User: The target is hemagglutinin/amebocyte aggregation factor from the horseshoe crab Limulus polyphemus.

Target sequence: WVNDWDGALNFQCQLKDSIKTISSIHSNHHEDRRWNFGCERTLRDPSCYFTNYVNDWDKLLHFTCKSGEAIAGFNSYHDNRREDRRWKIYCCKDKNKCTDYRTCAWTGYVNSWDGDLHYTVPKDYVLTGVISEHDNHREDRRWKFQHCRLKNC

Starting minibinder: MKEEWRKRFAKFVEERKKELPVENEEVRDFFAYLDRNFEAVFEVAKDSEAIQSFLEMMRSHFEDFKREQEENQ

The predicted pose of the binder on its target:
């Protein structure tokens, strides 16, 4: 796991890799999640950056990287009073690549409230976006992911 | 209330379609992408701030796509 309960999360794939797998477990005691990530070589000549925080406390998280970009990491911190996390996204732009928009799709919810999360990016796709819905009663989030293929442009 | 969100999105799309040749297949694919993103957000959005943030993000994607179309000439 890349973070302790209530602890900061900072993960980046190695250069030229992007996120392949996402795993998470929830604790009712901590009202938080621990995360793990796997990577795959998908990029040839990337230029990468972290966004600013993409969600407010207790609000919907909806974010997509720019055209030709793949998600290659995450940064997050937990606030015990709010029992929630704010997120930054690590986007990597591959030179001479564009998003093949016709291939983009959102998953359904990949986890139930308080449930384990496991997601694998489909073969030949990259992770490009996230949606995360917060529930104040459960103090947890449900997630959807967007995947797209990249193309030469 | 939620119908107003659909109207805001529809207006956004109509204005953007005036800026690109919608006969082009890649342009049509991009607008279909916008539609799929709207439906995913609309399903889970609980307030107008979510829709405003969504439209701002889609405008940014539109400007990137428009630049890409110009660079590929």
């Amino acid at each position: 796991w890349v973070n302790d309960w209530d602890g900061a999360l900072n993960f980046q794939c190695q250069l030229k890799d992007s996120i392949k797998t996402i795993s998470s477990i929830h604790s009712n005691h901590h009202e938080d999640r621990r995360w793990n990530f796997g990577c795959e070589r998908t990029l040839r000549d990337p230029s990468c950056y972290f966004t600013n925080y993409v969600n407010d406390w207790d609000k919907l998280l909806h974010f997509t990287c720019k055209s030709g970009e793949a998600i290659a990491g995450f940064n997050s911190y937990h606030d015990n009073r709010r029992e929630d996390r704010r997120w930054k996204i690590y986007c990597c732009k591959d030179k001479n690549k564009c998003t093949d928009y016709r291939t983009c799709a959102w998953t359904g919810y990949v986890n139930s409230w308080d449930g384990d999360l496991h997601y694998t990016v489909p073969k030949d796709y990259v992770l490009t976006g996230v949606i995360s819905e917060h529930d104040n009663h459960r103090e947890d989030r449900r997630w959807k992911f967007q995947h797209c293929r990249l193309k030469n442009c | 209330m939620k119908e107003e969100w659909r109207k805001r999105f529809a207006k956004f799309v109509e204005e953007r379609k005036k800026e690109l040749p919608v006969e082009n297949e890649e342009v049509r694919d991009f607008f279909a992408y916008l539609d799929r993103n709207f439906e995913a957000v609309f399903e889970v959005a609980k307030d107008s701030e979510a829709i405003q943030s969504f439209l701002e993000m889609m405008r940014s994607h539109f400007e990137d796509f428009k630049r890409e179309q110009e660079e590929n000439q």

How does this design sit on the target?

Expert: All structures and binding changes here come from computation, with nothing measured at the bench. The 73-residue binder meets the target mainly through its second and third helices.

On helix 2, Phe30 and Tyr33 rest against the target's Tyr101, while Asn37 hydrogen-bonds to the target's Trp106 and Gln146. On helix 3, Phe54, Met57 and His61 lie along the target strand running from His62 to Thr64. The binder's Glu26, Glu43, Lys46 and Asp47 add salt bridges.

User: Taking the best design so far as the parent each time, what does the mutation H61W do?

Expert: The candidate underperforms in silico by a wide margin. In the parent, His61 on helix 3 hydrogen-bonds to the target's Thr64 and leans against its Lys66. With tryptophan, the binder cannot be placed reliably, so there are no new contacts to trust. The larger ring probably cannot fit while keeping the histidine's bond.

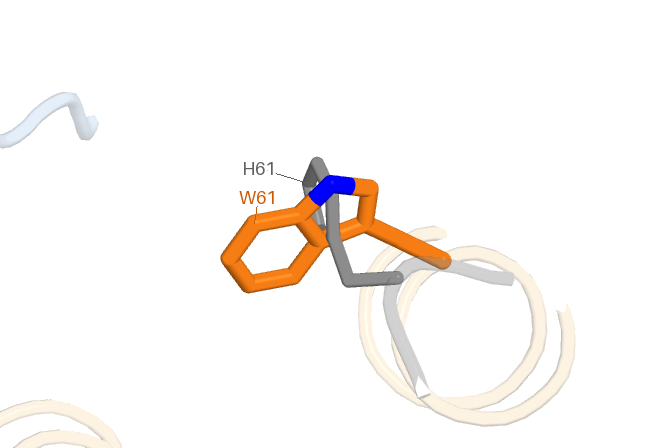
Close-up of H61W with the old binder laid onto the new pose; throughout, old side chains are gray, new ones orange and any target residues blue. In every panel, a dashed line is a polar contact in that particular model; the text goes by what most predictions agree on, which may be fewer bonds.

User: What about R36W, on helix 2?

Expert: The modelled interaction is essentially unchanged, and the parent stays. Arg36 hydrogen-bonds to the target backbone at Tyr101 and Cys104, whereas tryptophan lies against the target's Cys104, Ala105, Trp106 and Gln146. The binder's Tyr33 gains a bond to that glutamine, but its Val44 and Glu68 each lose a contact. The gains and losses seem to cancel.

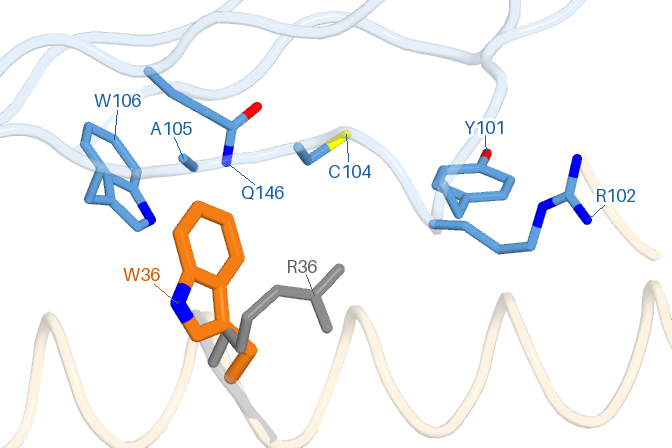
R36W beside target residues including Tyr101, Cys104, Trp106 and Gln146.

User: And D29E?

Expert: It is computed to be neutral and is not kept. Aspartate and glutamate both rest against the target's Arg102 from helix 2, so lengthening the side chain at the same charge appears to add nothing.

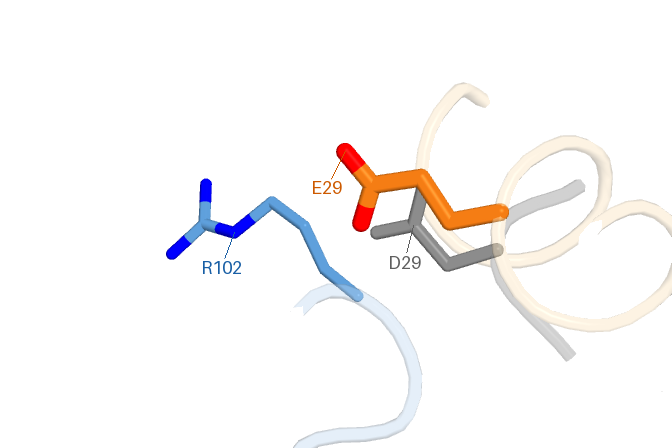
D29E with the target's Arg102.

User: How does M58Q fare?

Expert: This candidate is level with the parent in silico and is set aside. Either side chain on helix 3 only grazes the target's His62 and Thr64, which may be why polarity matters little here.

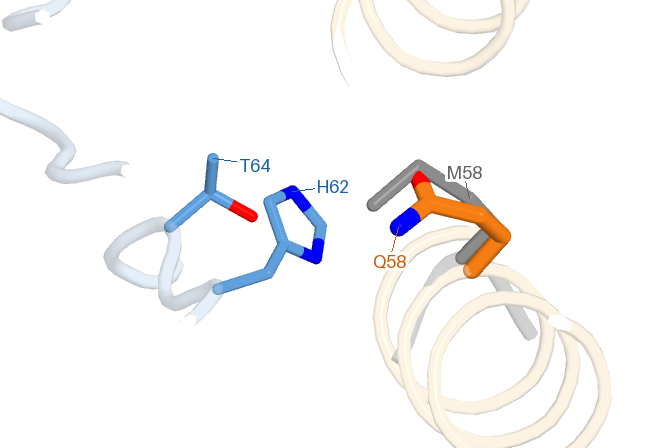
M58Q with the target's His62 and Thr64.

User: What happens with K46G, in the loop between helices 2 and 3?

Expert: Predicted binding hardly moves, so Lys46 stays. Glycine gives up the salt bridge to the target's Glu133, while the binder's Val44 settles against that residue and its Ala40 backbone bonds to the target's Lys144. Either these compensate or the bridge is worth little.

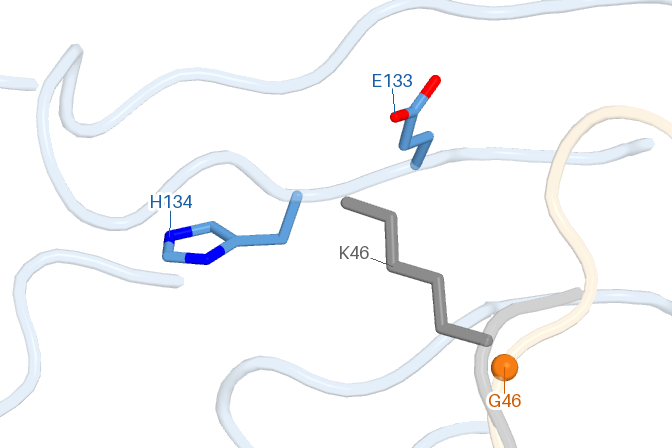
K46G with the target's Glu133 and His134.

User: And Y33S, on helix 2?

Expert: The modelled interaction gets weaker, and the mutation is dropped. The tyrosine spans the target's Tyr101 and Cys104, but serine reaches only Tyr101. The binder's Asp29 also loses touch with the target's Arg102. A broad ring probably fills this surface in a way that a small polar group cannot.

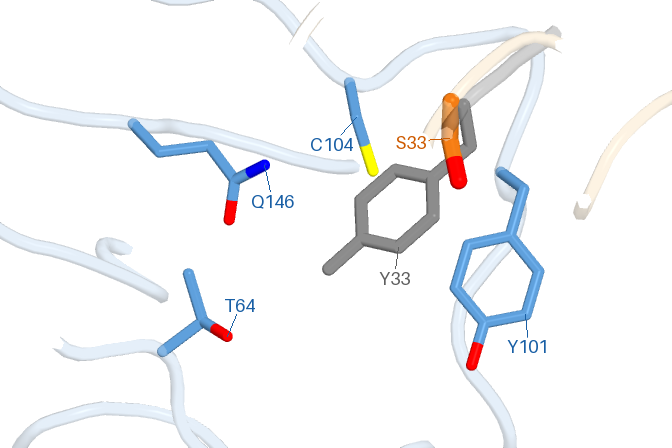
Y33S with the target's Thr64, Tyr101, Cys104 and Gln146.

User: What does M57Q do?

Expert: It outperforms the parent in silico and becomes the new parent. Met57 on helix 3 lies over the target's His62, Phe63 and Thr64. Glutamine stays against His62, hydrogen-bonds to it, and also bonds to the backbone of His62 and Thr64. An amide can both donate and accept hydrogen bonds, which likely suits this strand's available backbone groups.

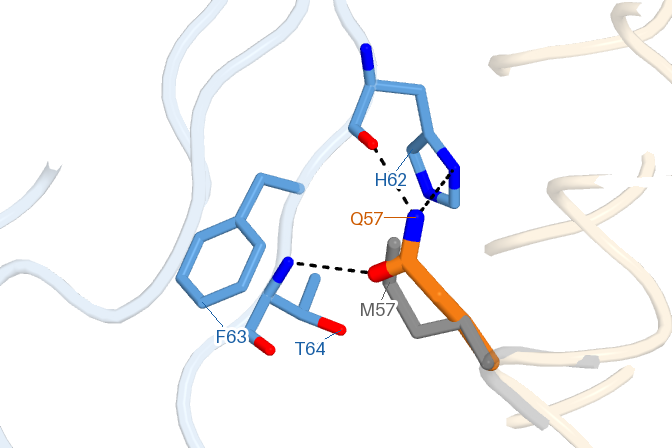
M57Q with the target's His62, Phe63 and Thr64.

User: On that parent, what about R36Y?

Expert: The mutation is computed to be favorable and is carried forward with M57Q. Tyrosine gives up arginine's backbone bonds, lies against the target's Ala105 and Trp106, and hydrogen-bonds to the Trp106 backbone. The binder's Tyr33 gains a bond to the target's Gln146, and its Glu49 pairs with the target's Lys59, though some contacts elsewhere lapse.

Tryptophan covers this loop too, without benefit, so tyrosine's backbone bond may be the difference. That is tentative, since the two candidates have different parents.

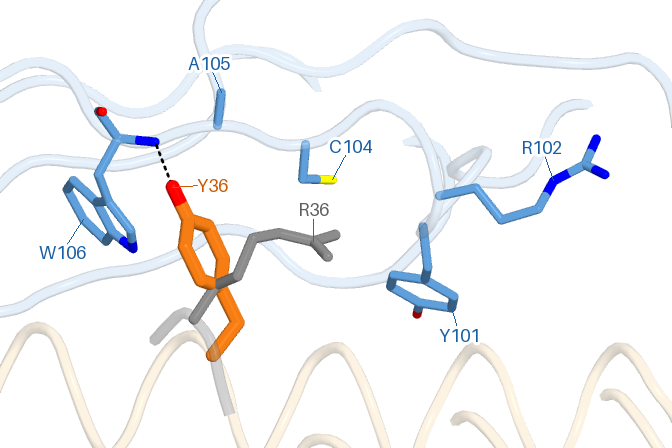
R36Y with the target's Tyr101, Arg102, Cys104, Ala105 and Trp106.

User: And its neighbor, N37T?

Expert: The modelled interaction gets much weaker, so Asn37 stays. Asparagine hydrogen-bonds to both Trp106 and Gln146 of the target, while threonine keeps only Trp106. On helix 3, the binder also loses Gln57's bond to the target's Thr64, Ser60's bond to its Lys66, and the Glu49 salt bridge. The shorter, branched side chain probably cannot link both partners, and may shift how the helices sit.

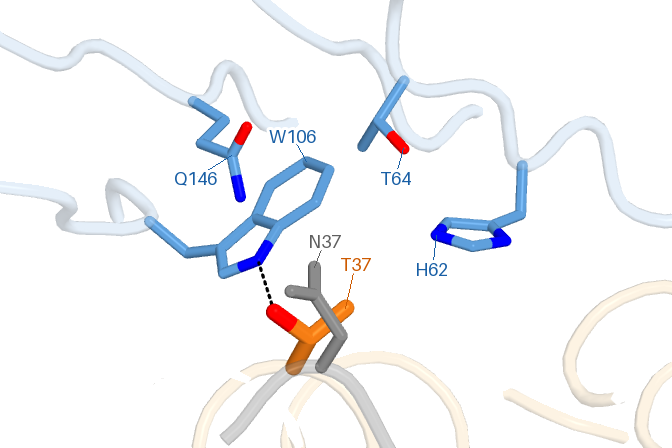
N37T with the target's His62, Thr64, Trp106 and Gln146.

User: How does F30Y compare?

Expert: It roughly ties with the parent in silico and is not adopted. Both rings meet the target's Tyr101 from helix 2. The binder's His61 and Glu68 gain contacts while its Gln57 and Ser60 lose hydrogen bonds, apparently an even trade.

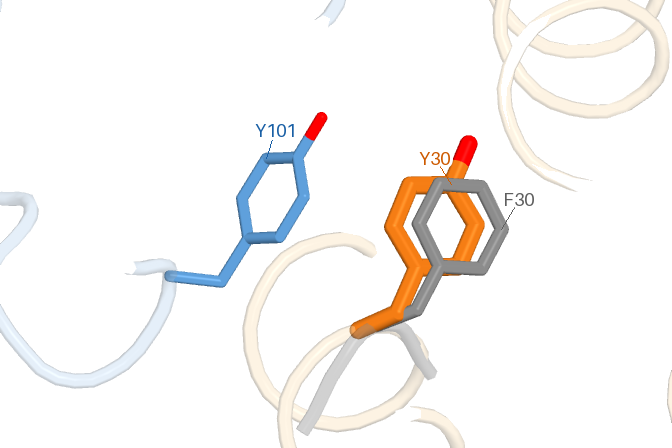
F30Y with the target's Tyr101.

User: What about S60E, on helix 3?

Expert: The modelled interaction gets slightly stronger, making this candidate the parent. Serine's hydrogen bond to the target's Lys66 disappears, and glutamate finds no lasting partner, although the binder's Glu68 regains a bond to the target's Ser67. The contacts do not clearly explain the gain; a loose attraction to Lys66 is one possibility.

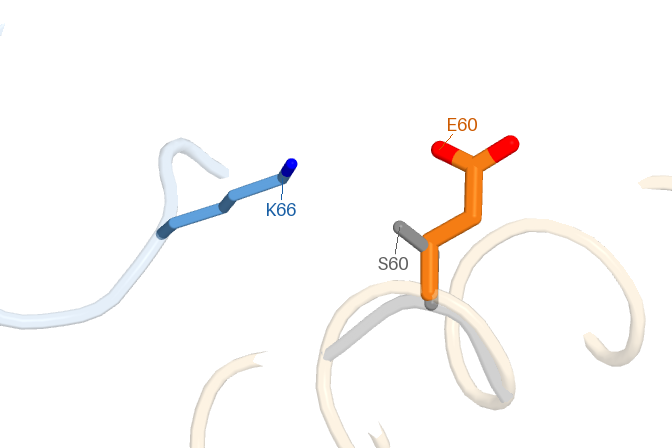
S60E with the target's Lys66.

User: And W5F, on helix 1?

Expert: This is computed to be unfavorable, and Trp5 remains. Neither residue keeps contact with the target, and a new contact between the binder's Val44 and the target's Glu133 does not explain the decline. The larger ring may help support the binder's own fold.

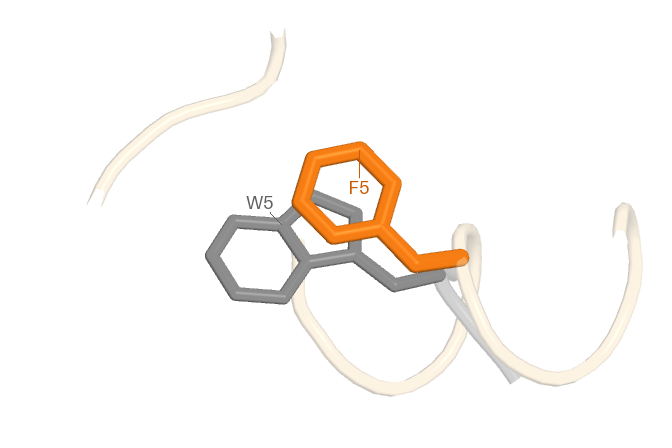
Close-up of W5F in the binder.

User: What does Q57E do?

Expert: Predicted binding holds steady, and the parent keeps glutamine. Glutamate still touches the target's Phe63 and hydrogen-bonds to its His62 and Thr64. It keeps the bond to the Thr64 backbone but loses the one to the His62 backbone, and the binder's Glu26 and Glu68 each lose a polar contact. Hydrogen bonding to this strand seems to matter more than charge.

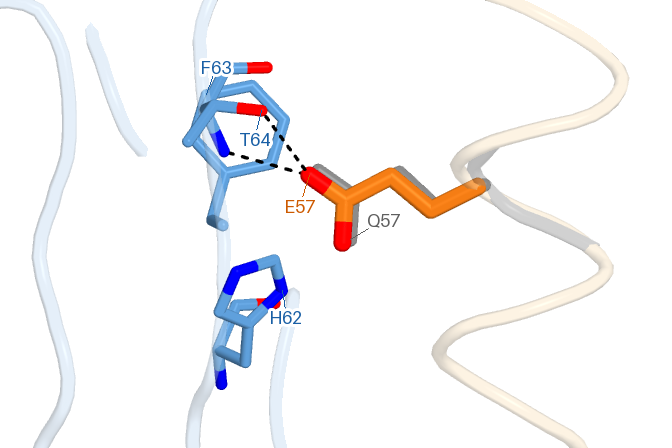
Q57E with the target's His62, Phe63 and Thr64.

User: What happens with Y36R?

Expert: The reversal underperforms in silico, so tyrosine stays. Arginine recovers its bonds to the target backbone at Tyr101 and Cys104 but leaves Ala105 and Trp106. The binder's Tyr33 and Asp64 also part from the target's Gln146 and Lys66, respectively. This supports the idea that Tyr36 helps both directly and through its neighbors.

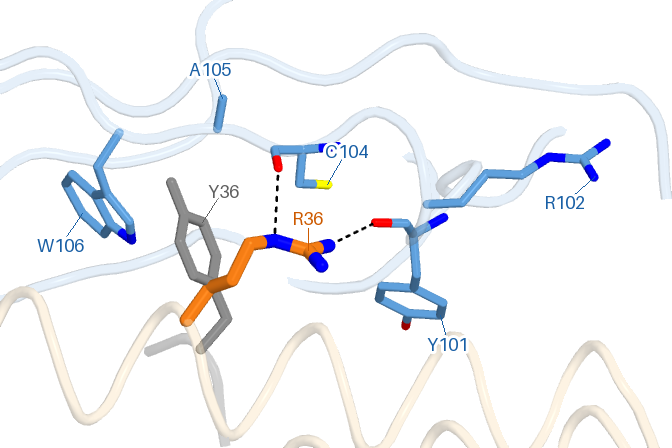
Y36R with the target's Tyr101, Arg102, Cys104, Ala105 and Trp106.

User: And D29A?

Expert: The computed effect is negligible, and the parent is retained. Aspartate rests on the target's Arg102, whereas alanine only brushes it and Tyr101. The binder's Glu26 picks up a salt bridge to that arginine, perhaps making up for the missing acid.

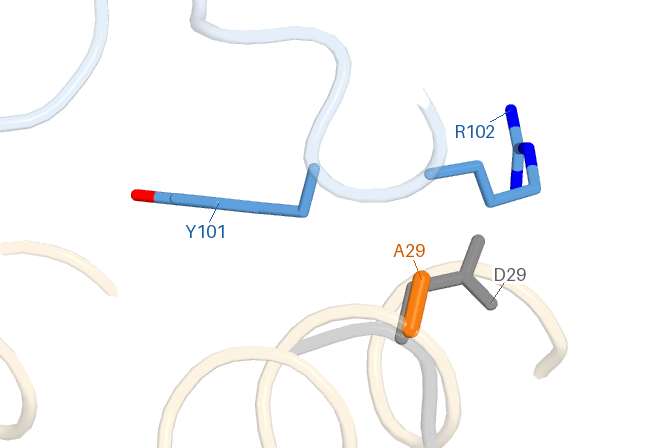
D29A with the target's Tyr101 and Arg102.

User: Which design is best overall?

Expert: The one carrying M57Q, R36Y and S60E, which far outperforms the starting design in silico and has a confidently predicted interface.

Final sequence: MKEEWRKRFAKFVEERKKELPVENEEVRDFFAYLDYNFEAVFEVAKDSEAIQSFLEQMREHFEDFKREQEENQ

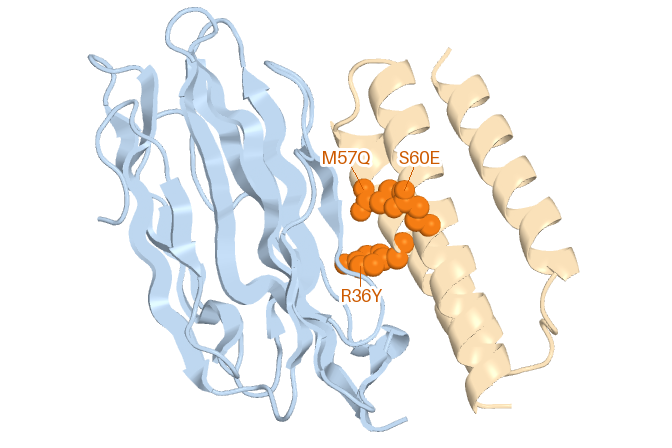
The whole final complex, with the target pale blue, the binder pale orange and the side chains that differ from the start as orange spheres.

User: What does this target want from a binder?

Expert: The predictions favor two helices that combine close packing with hydrogen bonds, including bonds to the target's backbone. On binder helix 2, that means a large ring at 33 against the target's Tyr101 and Cys104, tyrosine at 36 along its Ala105 and Trp106, and asparagine at 37 linking its Trp106 and Gln146. On helix 3, they favor glutamine or glutamate at 57 and histidine at 61, facing the target strand from His62 to Thor64, with a slight preference for glutamate at 60.

Binder positions 29, 30, 46 and 58 tolerate the substitutions tried. The predictions argue most strongly against tryptophan at 61 and threonine at 37, and also against serine at 33, arginine in place of Tyr36, and shrinking Trp5 to phenylalanine, even though it lies outside the interface.